# A nanobody against a gamma-glutamylcyclotransferase family protein

Target, a gamma-glutamylcyclotransferase family protein from Bacillaceae (possibly one domain of it): MSSKSQIQDKNMKSSLVFVYGTLRKGESNHHLLAGTNCVNERAWINGTLYDTGQGYPALSLTPFGSVYGEVYEVDDKLISKLDQLEGYQFGRERNLYEREMKKIMTNDGLVETYIYTVDHNPSLCIKRIECGDWVNRS

Starting binder, a nanobody (VHH) of 116 residues: EVKLVESGGGLVQPGGSLRLSCAASGSTLNNVFMGWYRQTPGKQRDLVADINSDGDDNYGDSVKGRFTISRDNTKNTVYLQMNSLKPEDTAVYYCYGLGVKRPSYWGQGTQVTVSS

A model of the two together, with the target as the first chain:
């Protein structure tokens, strides 16, 4: 614990988020991350990426396959906006996506980040994106 | 099929005021956030202000205390009151809306120029 934890400004908390779809650089919602620090431009997690057929991807955490993305440092206000984008609310019985904390692989080792997944809602898993990369899907 | 129509931009002297409005038409109230970003040539769009359907607002650091965002859910319209304008506020202001799992919607942009 650093000496800075003795400062009463608790609003300085930040978290890491792994993004694999419309929030990625060059994608339609990336502007929501404007001004944030991109901690890893190339990161991945074991799992399966799907095209939902609705203009966005879905991630299922499976022990095989790789899903590629980026890691950003975000504050609590931005997490709240991302939750609303993803259809997630803490304590709600049925969310479109669930926010989980998972270990993400990077070239510099493992990093714990928030991630939004659909393991609880497999109906979104329509068409597998075999390459695991939303941006480079062809 | 949401369309965003901005109005209220223009030329104003330093210290002056402008009021932008942005009306959403088409689909019903699916926009969780509505607001503005601004862009100067060669730079990324920066958040100016946005507000959710519950009235929770957010401001960019450079405009806090000078700009006020408000929302009229019955008209699907957001308003940006810009006071104490500075030359640094010169930019194209883009209205935007954000719905659950939808791509952000953008207006065509309105030019705000602060110059004597």
């Amino acid at each position: 614990m650093s000496s800075k934890s003795q400062i009463q400004d608790k609003n300085m908390k930040s978290s890491l988020v792994f993004v694999y779809g419309t929030l990625r650089k060059g994608e339609s919602n990336h502007h929501l991350l404007a001004g944030t620090n991109c901690v890893n431009e190339r990161a991945w997690i074991n799992g399966t990426l799907y095209d939902t057929g609705q203009g966005y991807p879905a991630l299922s955490l499976t022990p095989f396959g790789s899903v590629y993305g980026e890691v950003y440092e975000v504050d609590d206000k931005l997490i709240s906006k991302l939750d609303q984008l993803e259809g997630y609310q803490f304590g709600r019985e049925r969310n479109l996506y669930e926010r989980e904390m998972k270990k993400i692989m990077t070239n510099d080792g493992l990093v714990e980040t928030y991630i939004y997944t659909v393991d609880h809602n497999p109906s979104l898993c329509i068409k597998r994106i075999e390459c695991g990369d939303w941006v480079n899907r062809s | 099929e949401v369309k965003l129509v901005e109005s209220g931009g223009g030329l104003v002297q330093p210290g002056g005021s402008l009021r932008l409005s942005c009306a959403a038409s088409g689909s019903t109230l699916n926009n969780v956030f509505m607001g503005w970003y601004r862009q100067t040539p060669g730079k990324q769009r920066d958040l100016v202000a946005d507000i959710n359907s519950d009235g929770d607002d957010n401001y960019g650091d450079s405009v806090k205390g000078r700009f006020t965002i408000s929302r009229d859910n019955t008209k699907n319209t957001v308003y940006l009151q810009m006071n104490s304008l500075k030359p640094e506020d010169t930019a194209v202001y883009y209205c935007y809306g954000l719905g659950v799992k939808r791509p952000s919607y953008w207006g065509q942009g309105t030019q705000v120029t602060v110059s004597s």

## The site

The target offers a helical surface that includes His31, Leu32, Lys77, Lys81, Gln84, Leu85 and Glu86, bordered by loops carrying Ser28, Asn29, Tyr56, Leu96 and Tyr97. The nanobody meets it with its three binding loops, CDR1, CDR2 and CDR3, and with framework residues Tyr37 and Trp106. Numbering runs sequentially along each chain rather than following an antibody scheme.

All structures here, and all verdicts on whether an edit strengthens, weakens or maintains binding, come from computation rather than measurement. Each mutant carries one edit and is compared with the parent, the best design at that point.

## CDR3 and the surface around target Leu85

What happens when binder Tyr96, at the base of CDR3, is changed to Phe?

Result: Tyr96 to Phe gives a poorer predicted binder. The tyrosine only grazes target His31 and Lys81, yet without its hydroxyl the mutant cannot be placed reliably on the target. Such light contacts do not explain the loss, though the hydroxyl may help support the binder's own surface. Tyr96 stays.

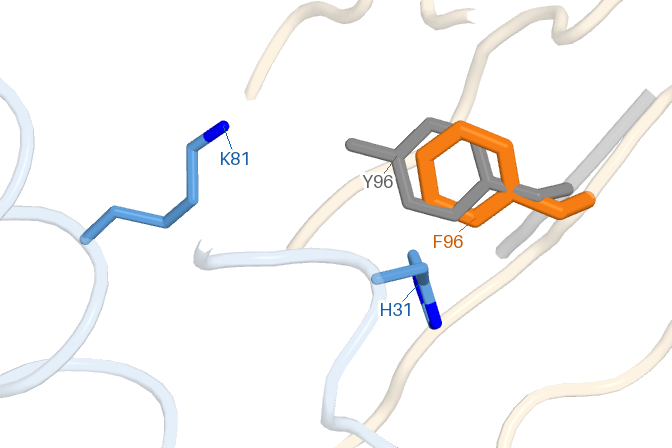
Binder Tyr96 to Phe near target His31 and Lys81, with the old side chain in gray, the new one in orange and target residues in blue. Here and below, any dashes link polar atoms that lie close in one sampled model; the text goes by what most predictions agree on, which may be fewer bonds.

How does the edit Leu98 to Met, also in CDR3, affect the binder?

Result: Predicted affinity increases with Leu98 to Met. Both side chains rest against target Leu32 and Leu85, so the partners are unchanged. Methionine is longer, unbranched and more flexible than leucine, and it may fit this hydrophobic patch more closely. Met98 is carried forward.

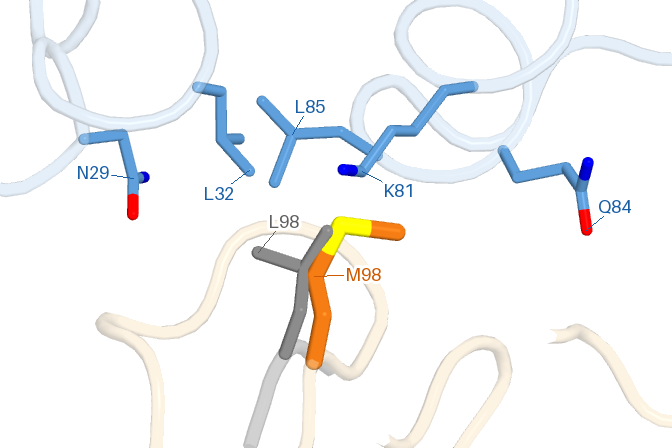
Binder Leu98 to Met, with target Asn29, Leu32, Lys81, Gln84 and Leu85.

What does Lys101 to Met do in the middle of the binder's CDR3?

Result: Lys101 to Met is computed to be highly unfavorable. In the parent, the lysine lies against target Tyr56, Glu86, Leu96 and Tyr97, forms a salt bridge with Glu86, and makes a backbone-to-backbone hydrogen bond with Leu85. The mutant has no dependable binding position. Methionine resembles the nonpolar stem of lysine but lacks the charged tip, which suggests that hydrophobic contact alone is not enough here. The parent is kept.

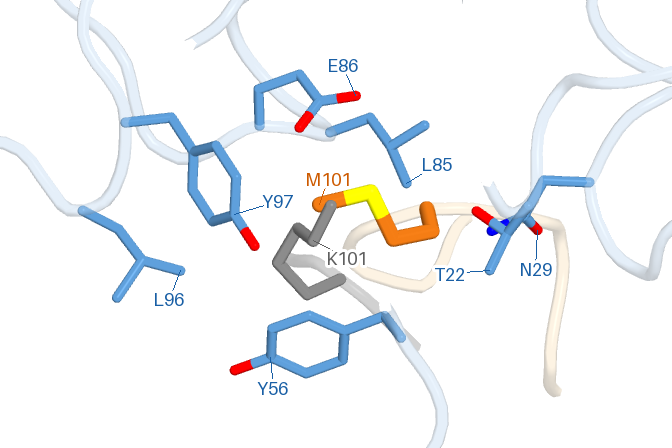
Binder Lys101 to Met, laid onto the parent's pose, with target Thr22, Asn29, Tyr56, Leu85, Glu86, Leu96 and Tyr97.

And what about Lys101 to Trp at the same binder position?

Result: Lys101 to Trp is also expected to hurt badly. Target Tyr56 and Tyr97 might seem good neighbors for an aromatic ring, but again no convincing complex emerges. Tryptophan cannot pair its charge with target Glu86, having none, and its broad ring may fit poorly in a space occupied by a slender chain. Lys101 remains.

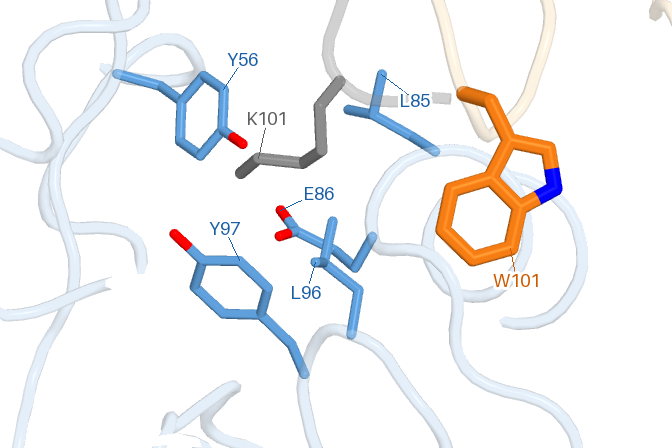
Binder Lys101 to Trp, laid onto the parent's pose, with target Tyr56, Leu85, Glu86, Leu96 and Tyr97.

## CDR1 and CDR2 beside target Lys81 and Gln84

How does the binder respond to Val32 to Ile in CDR1?

Result: The Val32 to Ile mutant is a better predicted binder. Valine sits against target Gln84, and isoleucine does the same. The edit keeps the branched, nonpolar character and adds one carbon, which plausibly gives a closer fit against the glutamine. Ile32 joins Met98 in the parent.

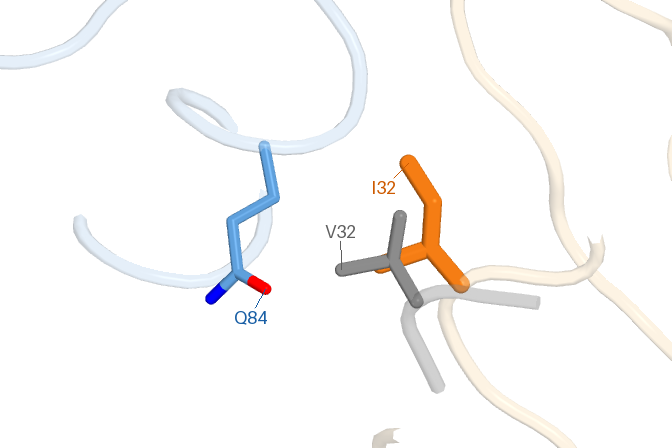
Binder Val32 to Ile beside target Gln84.

What follows from Asn52 to Gly in the binder's CDR2?

Result: Asn52 to Gly decreases predicted affinity. The asparagine forms a hydrogen bond with target Gln84, whereas glycine has no side chain and makes no lasting contact with the target. Binder Asp56 gains a salt bridge with target Lys77, but this apparently does not compensate. Glycine may also loosen the loop. The edit is dropped.

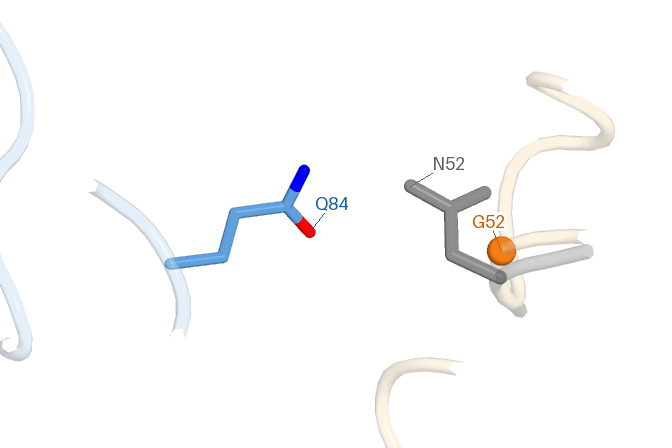
Binder Asn52 to Gly beside target Gln84.

What is the effect of Phe33 to His in the binder's CDR1?

Result: Phe33 to His makes a much poorer predicted binder. The phenyl ring lies against target Lys81 and Gln84, and with histidine the binding position becomes uncertain. Lysine and glutamine have polar ends, but their carbon stems offer a good surface for a hydrophobic ring. The smaller, more polar imidazole probably covers that surface less well. Phe33 is retained.

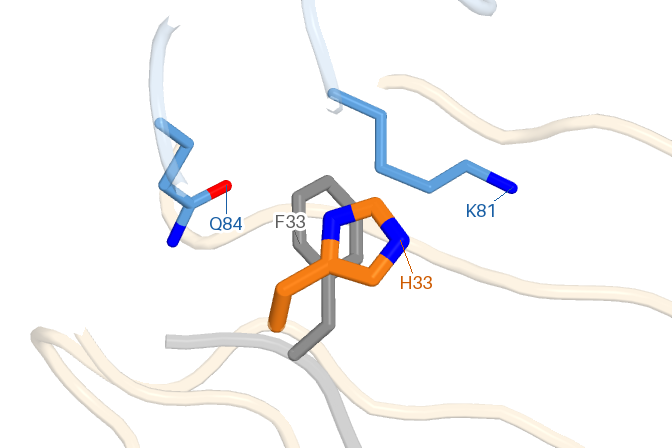
Binder Phe33 to His, with target Lys81 and Gln84.

## CDR3, CDR2 and the surface from target Ser28 to Gln84

How does Gly99 to Arg, in the binder's CDR3, compare with the parent?

Result: Gly99 to Arg produces a large increase in predicted affinity. Like the glycine, the arginine makes only marginal contact with target Leu85, so direct contact does not account for the gain.

The differences appear in neighboring binder residues. Met98 now reaches target Gln84, and the backbone of Lys101 gains a hydrogen bond to target Asn29, while Ser104 gives up its bonds to that residue. One reading is that replacing a flexible glycine settles CDR3 into a more suitable shape, though a role for the added charge cannot be excluded. Arg99 becomes part of the parent.

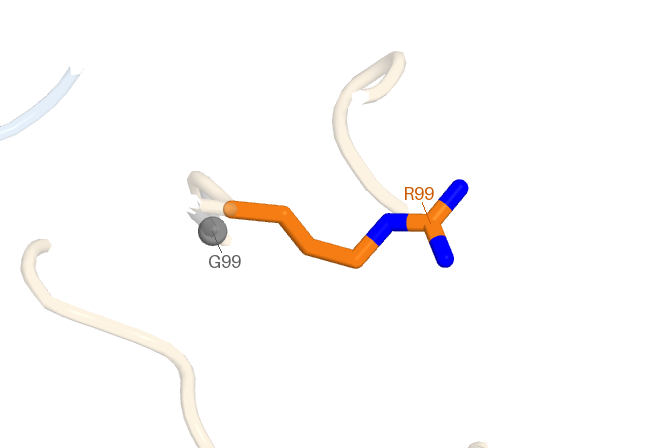
Binder Gly99 to Arg, with no target residue close enough to be drawn.

Back in the binder's CDR2, what does Asn52 to Val do?

Result: Asn52 to Val is computed to be strongly unfavorable. In this parent the asparagine only brushes target Gln84, yet the valine mutant finds no reliable position on the target. That faint contact cannot explain so large an effect. Since both glycine and valine fall short, the asparagine may matter for the shape of CDR2 as well as for its polar end. Asn52 stays.

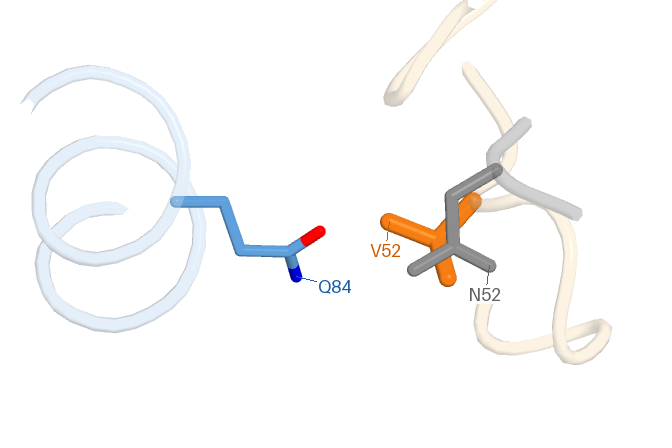
Binder Asn52 to Val beside target Gln84.

What happens with Ser104 to Arg, toward the end of the binder's CDR3?

Result: Ser104 to Arg is expected to hurt. Arginine keeps the serine's hydrogen bond to target His31 and also leans against that residue, but the surrounding contacts shift. Binder Tyr37 loses its packing against His31 and its hydrogen bond to the His31 backbone. Binder Met98 leaves target Leu32 for Asn29 and His31, and binder Asn52 comes to rest against target Gln84. The long side chain seems to win its extra contact at the expense of better ones nearby, and the parent is unchanged.

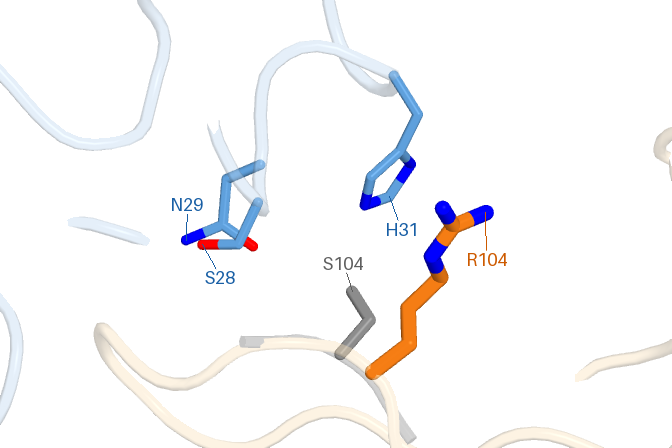
Binder Ser104 to Arg, with target Ser28, Asn29 and His31.

One position earlier in the binder, what comes of Pro103 to Ser?

Result: Predicted affinity decreases sharply with Pro103 to Ser. Proline rests against target Ser28, and serine replaces this contact with a hydrogen bond. Binder Ser104 regains its bonds to target Asn29, while the backbone of binder Lys101 loses its own, reversing the exchange that came with Arg99. Proline restricts the backbone, and that restraint is probably worth more than the new hydrogen bonds. Pro103 is kept.

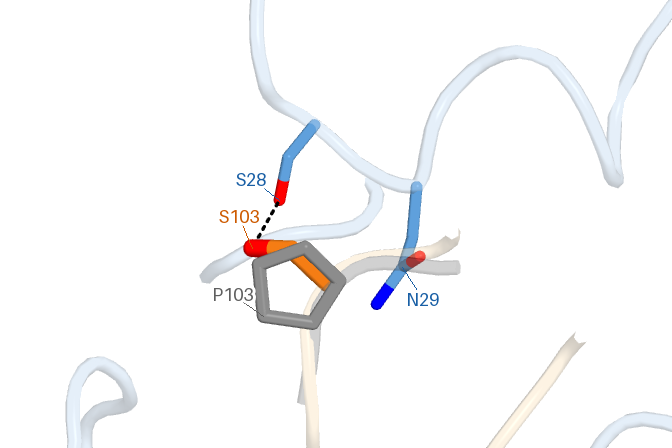
Binder Pro103 to Ser, with target Ser28 and Asn29.

## The CDR1 contacts

What does Phe33 to Tyr do to the binder?

Result: Phe33 to Tyr leaves predicted affinity about the same. In this parent phenylalanine lies against target Lys81, and tyrosine touches both Lys81 and Gln84. Taken with the histidine mutant, this suggests that the six-membered aromatic ring is the important feature, while a hydroxyl is tolerated without clear benefit. The parent keeps Phe33.

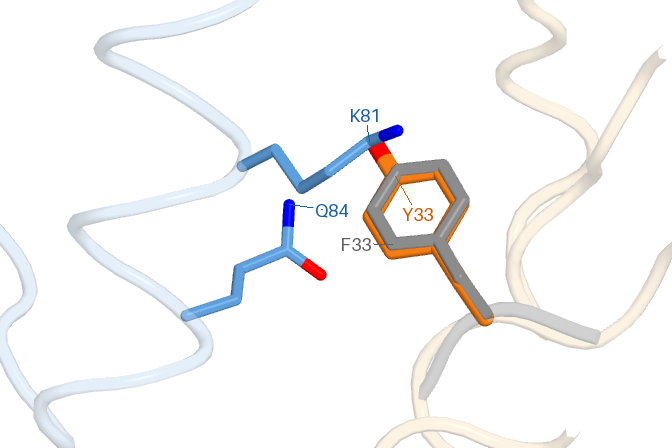
Binder Phe33 to Tyr, with target Lys81 and Gln84.

With Arg99 in place, what is the effect of Ile32 to Val, which restores the binder's starting residue?

Result: Ile32 to Val gives a poorer predicted binder. Isoleucine reaches target Gln84, but the shorter valine no longer holds a consistent contact with the target. The comparison thus favors isoleucine both with and without Arg99, supporting the idea that its extra reach is useful. Ile32 remains.

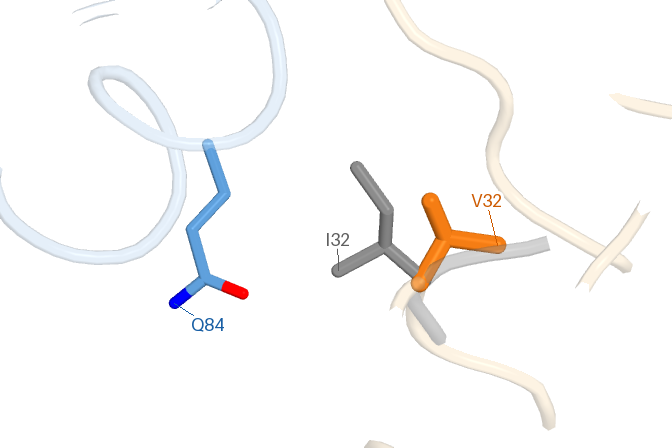
Binder Ile32 to Val beside target Gln84.

## CDR3 at target His31 and Glu86

How does Ser104 to Thr fare in the binder's CDR3?

Result: Ser104 to Thr is expected to hurt a great deal. Threonine keeps the hydrogen bond to target His31, presses against that residue, and bonds to target Asn29 through both backbone and side chain. Meanwhile binder Met98 loses contact with target Lys81, and the backbone of binder Lys101 loses its bond to Asn29. As with arginine, a larger residue at 104 gains contacts locally while others disappear, which suggests that even an added methyl group disturbs how the loop sits. Ser104 is retained.

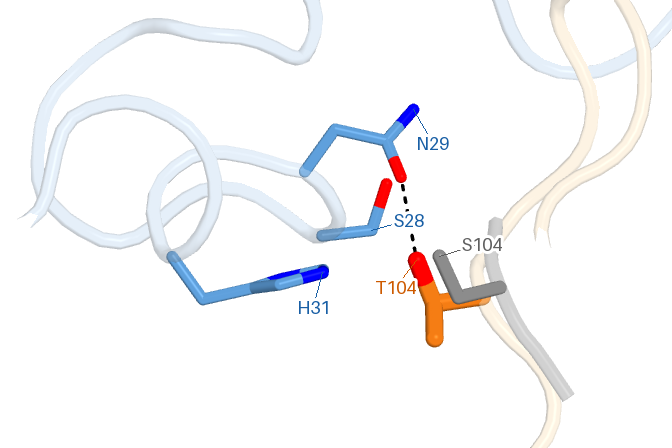
Binder Ser104 to Thr, with target Ser28, Asn29 and His31.

What happens when binder Lys101 is changed to Arg?

Result: Lys101 to Arg yields a far poorer predicted binder. Arginine still lies against target Tyr56, Glu86, Leu96 and Tyr97 and keeps the backbone bond with Leu85. However, it loses the salt bridge with Glu86 and the backbone bond to Asn29. It gains a hydrogen bond to Tyr56, while binder Asn58 bonds to target Lys77 and the binder's Ser104 backbone bonds to target Asn29.

Positive charge alone is evidently insufficient. Alongside the methionine and tryptophan mutants, this suggests that the site needs a charge placed precisely at Glu86, as lysine's length and compact tip allow. Lys101 stays.

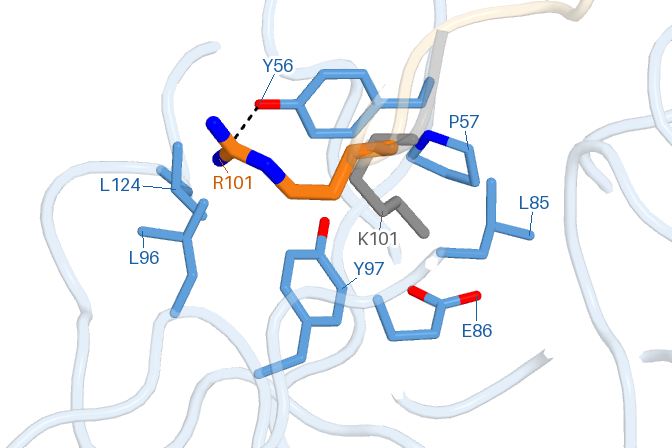
Binder Lys101 to Arg, with target Tyr56, Pro57, Leu85, Glu86, Leu96, Tyr97 and Leu124.

## The whole interface

The best design carries Val32 to Ile, Leu98 to Met and Gly99 to Arg. It is a far better predicted binder than the starting nanobody, and its interface is modelled with confidence.

Final binder: EVKLVESGGGLVQPGGSLRLSCAASGSTLNNIFMGWYRQTPGKQRDLVADINSDGDDNYGDSVKGRFTISRDNTKNTVYLQMNSLKPEDTAVYYCYGMRVKRPSYWGQGTQVTVSS

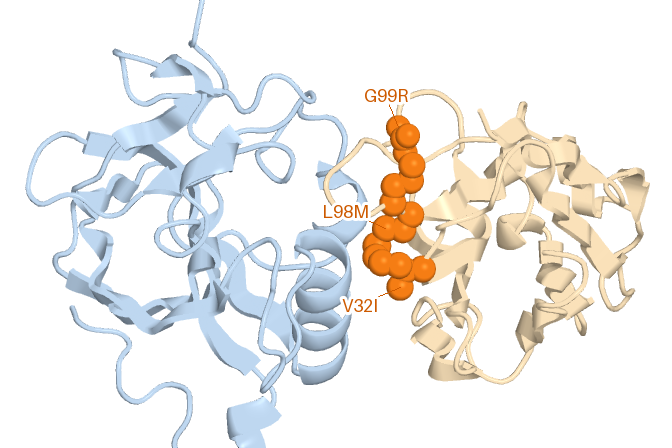
The whole final complex, with the target in pale blue, the binder in pale orange and the side chains that differ from the start as orange spheres.

## What this target wants from a binder

The predictions favor lysine at binder position 101, with its stem among target Tyr56, Leu96 and Tyr97 and its tip paired with Glu86. They favor methionine at 98, a flexible hydrophobic chain spanning target Leu32, Lys81, Gln84 and Leu85. In CDR1, they prefer isoleucine at 32 against target Gln84, and phenylalanine or tyrosine at 33 against target Lys81.

Around these contacts, the predictions favor binder Arg99, Pro103 and Asn52, possibly for loop shape, together with Tyr96 and the small Ser104. Binder Tyr37 and Trp106 against target His31, and the salt bridge from binder Asp50 to target Lys81, also support the modelled interface, although no mutant tests them.

The edits to avoid, on this computed evidence, are replacing Lys101 even with arginine, enlarging Ser104, swapping Pro103 for serine, putting histidine at 33, using glycine or valine at 52, and removing the hydroxyl of Tyr96. A new hydrogen bond is not enough reason to keep an edit: the predictions favor designs that preserve the surrounding contacts, including the bond from the binder's Lys101 backbone to target Asn29.